The target is CutA, a divalent cation tolerance protein from an unclassified Pseudonocardia, and the sequence used here may be a single domain of it.

Target sequence: MTLWEVSTATPTESDARALARSAVQAGLAAGAQVEGPVGSVFVHQGEYGEGQEWRVSLMTSEARRVALQGHLVECHVWENPQVTWRELGASDGCADWVERVTRAD

The binder is a nanobody of 121 residues, starting from this sequence: QVQLVETGGGLVQPGGSLRLSCAASGFIFGARRLGWARQVPGKGLEWVSYISGDGKTYYQDSVKGRFTISRDNAKSTVYLQMNSLKPEDTAVYYCATIKLNRRGRPTIDSWGQGTQVTVSS

Computed backbone of the complex, before any changes:
Amino acid sequence: MTLWEVSTATPTESDARALARSAVQAGLAAGAQVEGPVGSVFVHQGEYGEGQEWRVSLMTSEARRVALQGHLVECHVWENPQVTWRELGASDGCADWVERVTRAD
Amino acid sequence: QVQLVETGGGLVQPGGSLRLSCAASGFIFGARRLGWARQVPGKGLEWVSYISGDGKTYYQDSVKGRFTISRDNAKSTVYLQMNSLKPEDTAVYYCATIKLNRRGRPTIDSWGQGTQVTVSS
């Protein structure tokens, strides 16, 4: 049983909350946290930039990870958002909860 | 799959008005930025206006004050009211999903088949 944290970031808190809400309501994530503001630095099309972002961290199952990643890309404000993921260790109760609430059927 | 179907184009005299409609399906309507792009003869595709899921509206400078975008979430429909039309507004108008680049500039993500708007005497 493999659990995942899938992460992205948005330029506003309201965008972050909208992504979190839509993913959880669609059953693609069991829960999400919105964190920010955080400072960001980046290069875009050869130019350095700085700004503020709000991170979104979403907890999901192996069964829904790819669907969640696609949902985040499709609904994201940016055309090419960073969407990253890492495997989680979790307590048995947490793992059971995530599996149950993200079941496809 | 995103499907966007435009209606309401036509021939109109300068100073006239048209109302474009876009029926949208295949996605969570309230979660996406929707808008309009146009292809003016001899130019590339450019954004015109978009509306966020929460109803905030955005316009390119050349159409501010003349065009009004709105959405009806119950009907999954986006509208563009175009007033005080000018010959320069002649283009194929596309309903589109809108993304932003990192600098906040809108880009056209998906679009429909388009509807012709012609402003001519």
């Amino acid at each position: 049983m493999t659990l995942w944290e899938v992460s992205t970031a948005t330029p506003t808190e309201s965008d972050a909350r909208a992504l979190a809400r839509s993913a959880v309501q669609a059953g693609l994530a069991a829960g999400a946290q919105v964190e920010g503001p955080v400072g960001s630095v980046f290069v875009h099309q050869g130019e350095y930039g700085e700004g503020q972002e709000w991170r979104v961290s979403l907890m999901t199952s192996e069964a829904r990870r790819v669907a969640l990643q696609g949902h985040l890309v499709e609904c994201h404000v940016w055309e090419n958002p960073q969407v990253t993921w890492r495997e989680l260790g979790a307590s048995d109760g947490c793992a059971d909860w995530v599996e149950r609430v993200t079941r496809a059927d | 799959q995103v499907q966007l179907v435009e209606t309401g184009g036509g021939l109109v005299q300068p100073g006239g008005s048209l109302r474009l409609s876009c029926a949208a399906s295949g996605f969570i309507f309230g979660a996406r930025r929707l808008g309009w792009a146009r292809q003016v003869p001899g130019k590339g595709l450019e954004w015109v206006s978009y509306i966020s899921g929460d109803g905030k509206t955005y316009y390119q400078d050349s159409v501010k004050g003349r065009f009004t975008i709105s959405r009806d979430n119950a009907k999954s429909t986006v509208y563009l009211q175009m007033n005080s039309l000018k010959p320069e507004d002649t283009a194929v108008y596309y309903c589109a999903t809108i993304k932003l680049n990192r600098r906040g500039r809108p880009t056209i993500d998906s679009w429909g088949q388009g509807t012709q708007v012609t402003v001519s005497s």

The site of interest on the target takes in helical residues between S14 and S22 and between H71 and C75, strand residues between S40 and E53, and loop residues P11 and H76 to E79. Numbering runs sequentially along each chain and follows no antibody scheme. Every structure and outcome here is a prediction, unverified by measurement. Replacements are always in the nanobody, and the residues they touch are the target's.

We begin in CDR3, with N to Q at position 101 and R to S at position 102. The starting design has no reliable placement on the target, so neither old residue has known partners. Would taking this variant improve predicted binding? No, it is a setback. Its placement is uncertain too, so contacts cannot tell us why.

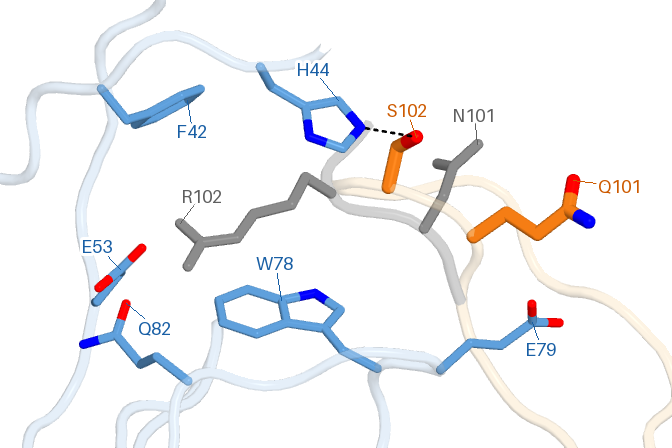
N to Q at position 101 and R to S at position 102 near target F42, H44, E53, W78, E79 and Q82, with old side chains gray, new ones orange and target residues blue. Only one of the repeated predictions is pictured each time, with dashes for its possible hydrogen bonds; some don't hold up in repeat predictions, and the text doesn't count them.

Now judge N to Y at position 101, again without known contacts to start from. Does modelled binding drop? Yes, it drops. The aromatic ring brings no settled pose, and the cause stays hidden.

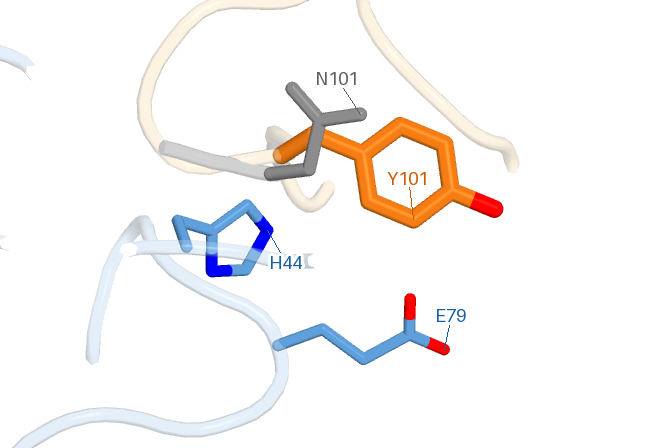
N to Y at position 101, with target H44 and E79.

Does R to T at position 102, trading a long positive side chain of unknown partners for a short neutral one, weaken or strengthen predicted binding? It weakens it. Both variants lacking this arginine fare worse, which hints that it is useful, though no dependable pose shows how.

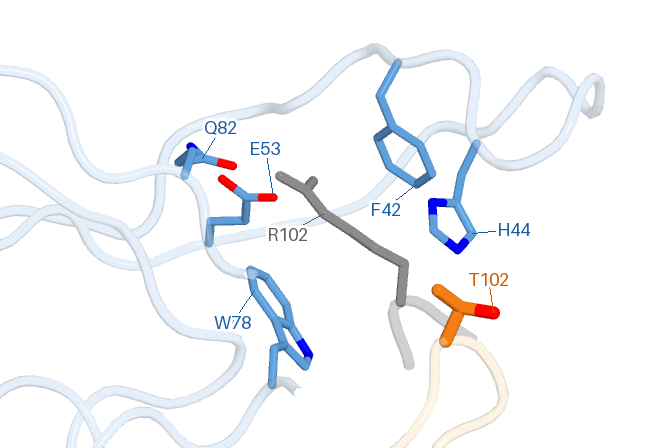
R to T at position 102, with target F42, H44, E53, W78 and Q82.

The next round pairs R to Y at position 33, in CDR1, with G to N at position 104, in CDR3. Neither old residue has established contacts. Is this variant expected to bind more tightly than the starting design? Yes, more tightly, and it becomes the best design so far. A pose now emerges: Y33 hydrogen-bonds to target D15 and lies against D15 and V77, while N104 hydrogen-bonds to W78. Tyrosine offers both a polar tip and a flat packing face, which may suit this mixed patch, but we cannot divide the credit between the replacements.

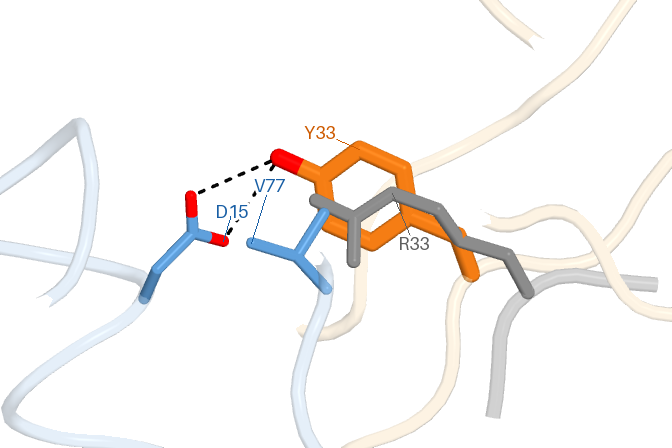
R to Y at position 33, with target D15 and V77.

In that design, R103 of CDR3 hydrogen-bonds to the backbone of target E47. Should we prioritize R to F at position 103? There is no particular reason to, since predicted binding is about the same, and arginine stays. The phenylalanine rests against F42, H44, E47, Y48 and G49, so broader packing may make up for the lost bond.

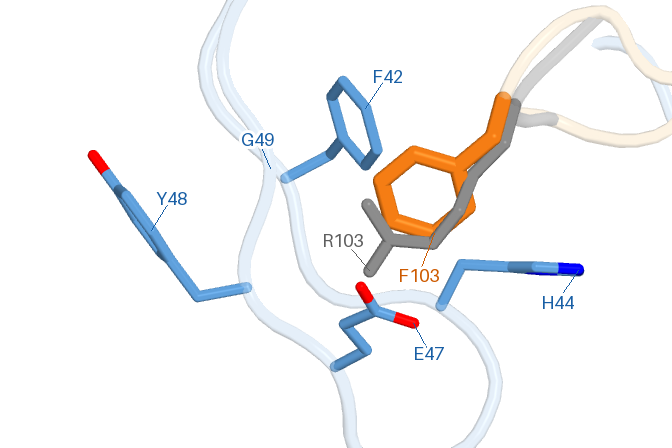
R to F at position 103, with target F42, H44, E47, Y48 and G49.

Also in CDR3, K99 hydrogen-bonds to the backbone of target V73, E74 and H76 and touches E79. Its neighbour L100 makes backbone-to-backbone hydrogen bonds with V77 and E79 and leans on V77. Could you say whether K to V at position 99 with L to V at position 100 is favourable? The prediction is unfavourable, and the pose becomes uncertain. Valine can neither reach as far as lysine nor donate side-chain hydrogen bonds, a plausible cause, though the shorter residue at 100 may contribute.

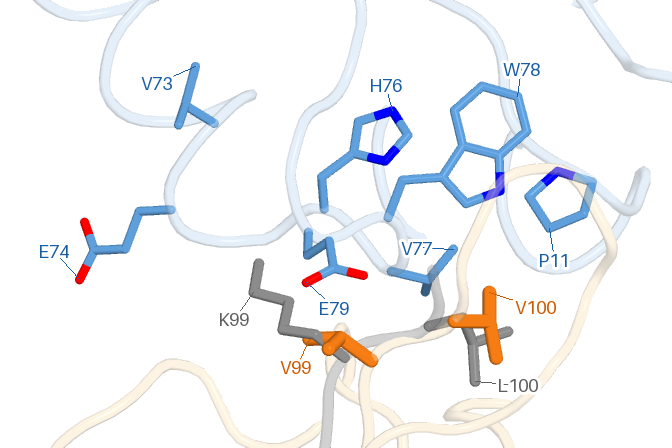
K to V at position 99 and L to V at position 100, with target P11, V73, E74 and H76 to E79.

Return to N104 and its hydrogen bond with target W78. Would N to E at position 104 improve on the best design so far? No, the prediction is a setback. Glutamate only grazes P11, the bond to W78 is gone, and the nanobody's R103 loses its bond to E47. A longer, charged side chain may unsettle this stretch of the loop.

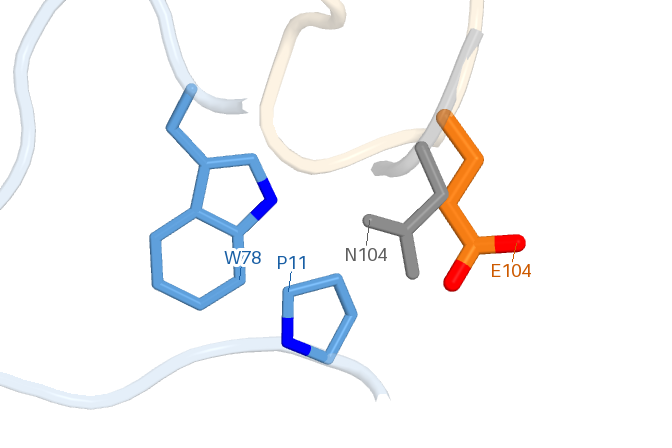
N to E at position 104, with target P11 and W78.

Judge N to F at position 104, replacing the same partner of W78. Does computed binding drop? Yes, it drops. The ring sits against P11, but the bonds to W78 and E47 again disappear, and the nanobody's R102 comes away from target F42. Two very different residues give similar losses, suggesting that asparagine's compact amide helps position its neighbours.

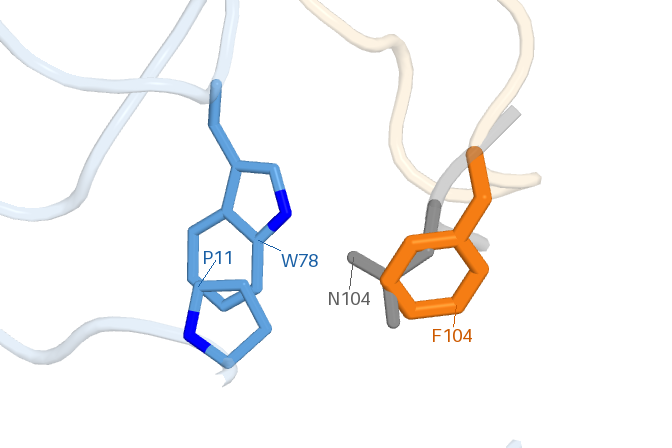
N to F at position 104, with target P11 and W78.

L100, remember, pairs with the backbone of target V77 and E79, while R102 lies against F42, H44 and W78 and forms a salt bridge with E53. Does L to R at position 100 with R to P at position 102 weaken or strengthen predicted binding? It weakens it greatly, leaving no trustworthy pose. Proline cannot form the salt bridge and restricts the backbone, and arginine puts a charge where leucine met V77. Either could be responsible.

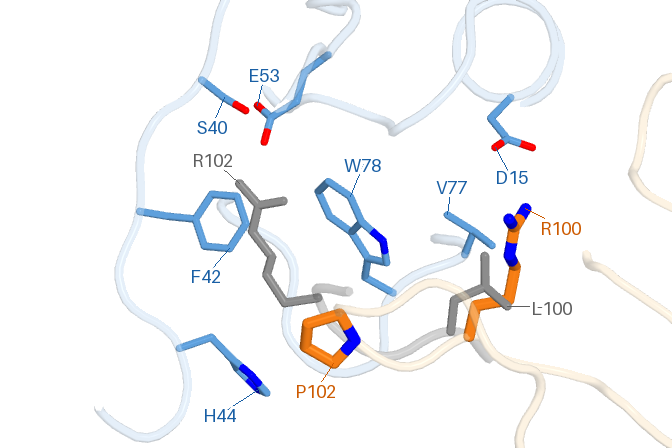
L to R at position 100 and R to P at position 102, with target D15, S40, F42, H44, E53, V77 and W78.

N101 only brushes target W78 and E79. With N to D at position 101, is binding expected to be tighter? No, about as tight, so asparagine stays. Aspartate makes similarly faint contact with H44, W78 and E79. This position seems peripheral enough to accept a charge on a side chain of similar size.

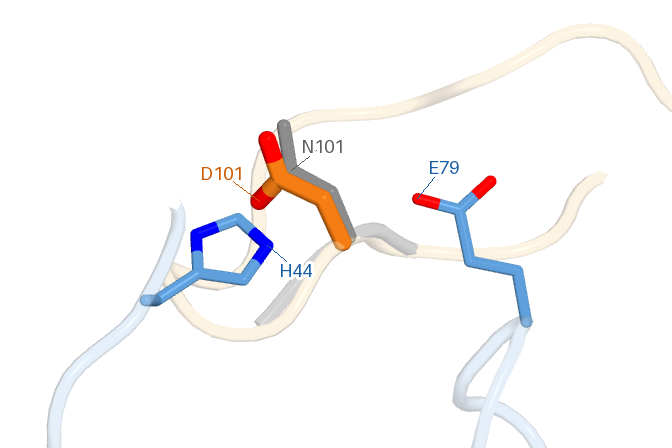
N to D at position 101, with target H44 and E79.

Over in CDR1, A31 rests on target C75. Should we prioritize A to V at position 31? Yes, predicted binding rises, and this becomes the best design so far. Valine keeps C75 and also reaches A18. Its two extra methyl groups probably fill a little nonpolar space between these helical residues.

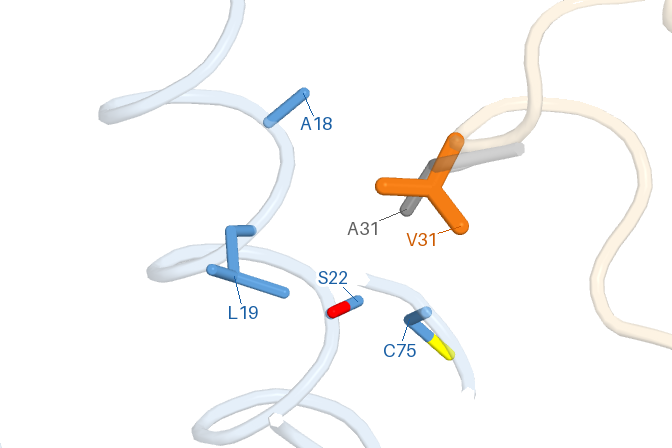
A to V at position 31, with target A18, L19, S22 and C75.

In CDR2, G53 has no consistent contact with the target. May I ask whether G to S at position 53 is favourable? Yes, it is predicted to be, and we carry it forward. Serine just skims D15 and A18, too little to explain the gain. It might steady the loop, being less flexible than glycine.

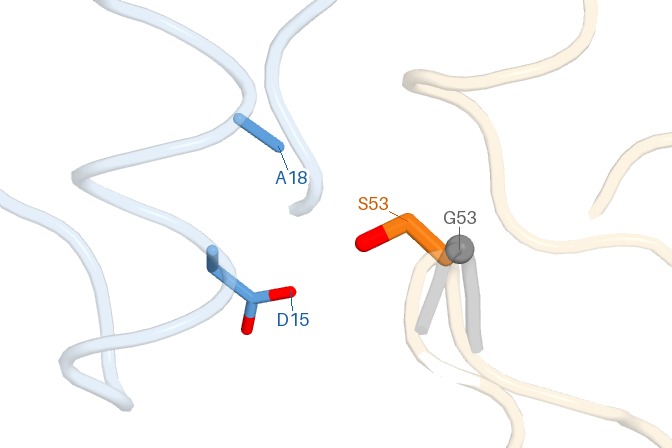
G to S at position 53, with target D15 and A18.

Next door, D54 hydrogen-bonds to target S14 and sits against it. Would D to S at position 54 improve modelled binding? No, it is a lateral move, and aspartate stays. Serine hardly meets S14, so the hydrogen bond appears to be worth little.

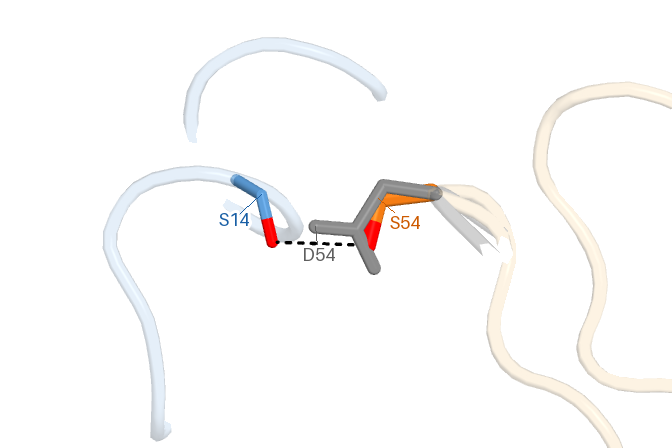
D to S at position 54, with target S14.

K99 still bonds to the backbone of target V73, E74 and H76, and now lies along V77, W78 and E79. Judge K to Y at position 99: does predicted binding drop? Yes, steeply. Tyrosine packs against W78 and E79, but lysine's hydrogen bonds vanish, as does the backbone bond between the nanobody's L100 and target E79. A helix ends here, and such ends expose carbonyl oxygens that suit lysine's positive amino group. Neither tyrosine nor the earlier valine supplies that group, which may explain both losses.

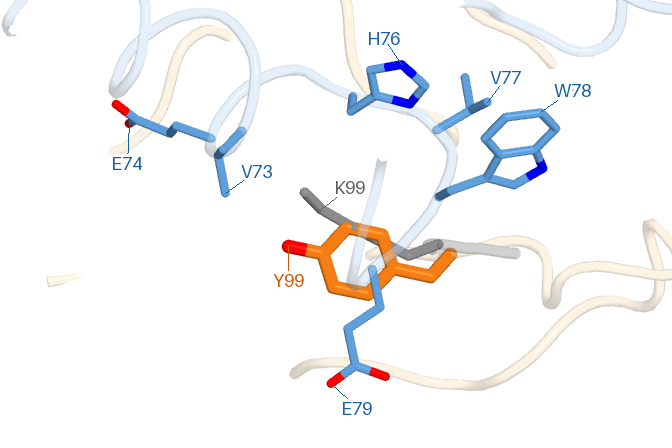
K to Y at position 99, with target V73, E74 and H76 to E79.

R32 in CDR1 lies against target C75, and D54 has its bond to S14. Does R to K at position 32 with D to L at position 54 weaken or strengthen computed binding? It weakens it sharply. Yet K32 gains a salt bridge with E74 and a hydrogen bond to its backbone, and L54 still touches S14. Serine at 54 gave up the bond to S14 without evident cost, so that loss is an unlikely explanation. Leucine's bulk or the lost packing on C75 may matter, but the contacts do not settle it.

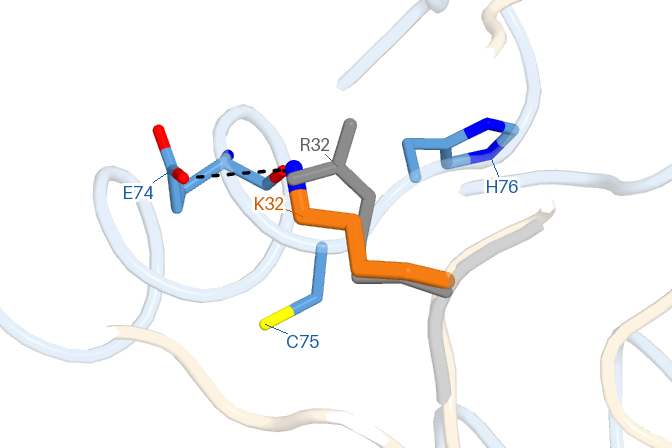
R to K at position 32, with target E74, C75 and H76.

Consider N to D at position 101 again, now with V31 and S53 in place and asparagine still only brushing target W78 and E79. Is this variant predicted to bind more tightly? No, about as tightly, and it is not kept. Aspartate again makes only glancing contact with H44, W78 and E79, as we might expect at a peripheral position.

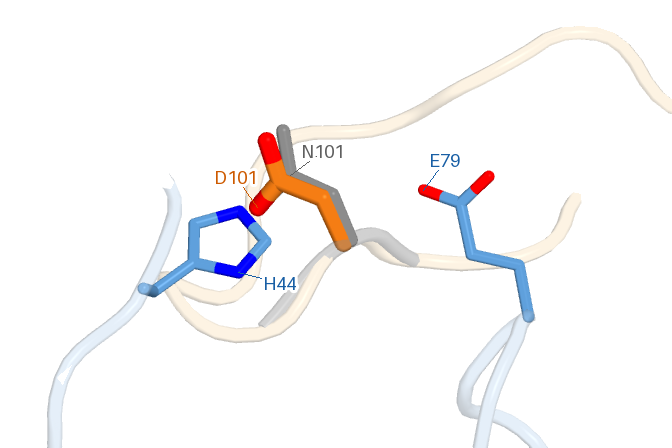
N to D at position 101, with target H44 and E79.

The best design overall carries A to V at position 31, R to Y at position 33, G to S at position 53 and G to N at position 104. It is predicted to bind far better than the start, with moderate confidence in the interface.

Final sequence: QVQLVETGGGLVQPGGSLRLSCAASGFIFGVRYLGWARQVPGKGLEWVSYISSDGKTYYQDSVKGRFTISRDNAKSTVYLQMNSLKPEDTAVYYCATIKLNRRNRPTIDSWGQGTQVTVSS

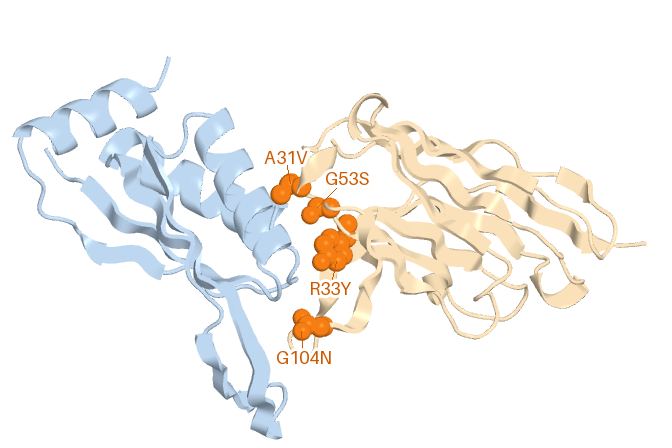
The whole final complex, with the target pale blue, the nanobody pale orange and the side chains that differ from the start as orange spheres.

So what does this target want? The predictions favour a CDR3 that grips the stretch from V73 to E79, with lysine at 99 for the backbone carbonyls, leucine at 100 pairing with V77 and E79, a compact amide at 104 for W78, and T107 bonding to E79. They also favour arginine at 102, which packs among F42, H44 and W78 and reaches E53.

On the helical side, they favour a small branched hydrophobe at 31, which in the final model meets A18, L19, S22 and C75. Beside it, the best design has arginine at 32 against C75, tyrosine at 33 against D15 and V77, and serine at 53. There appears to be room for serine at 54, aspartate at 101 or phenylalanine at 103.

The predictions argue against giving up K99 or R102, against glutamate or phenylalanine at 104, and against combining lysine at 32 with leucine at 54. Tyrosine at 101 also fares worse, though only tested before any pose emerged. Above all, they favour preserving the hydrogen bonds around target V73 to E79 over trading them for bulk.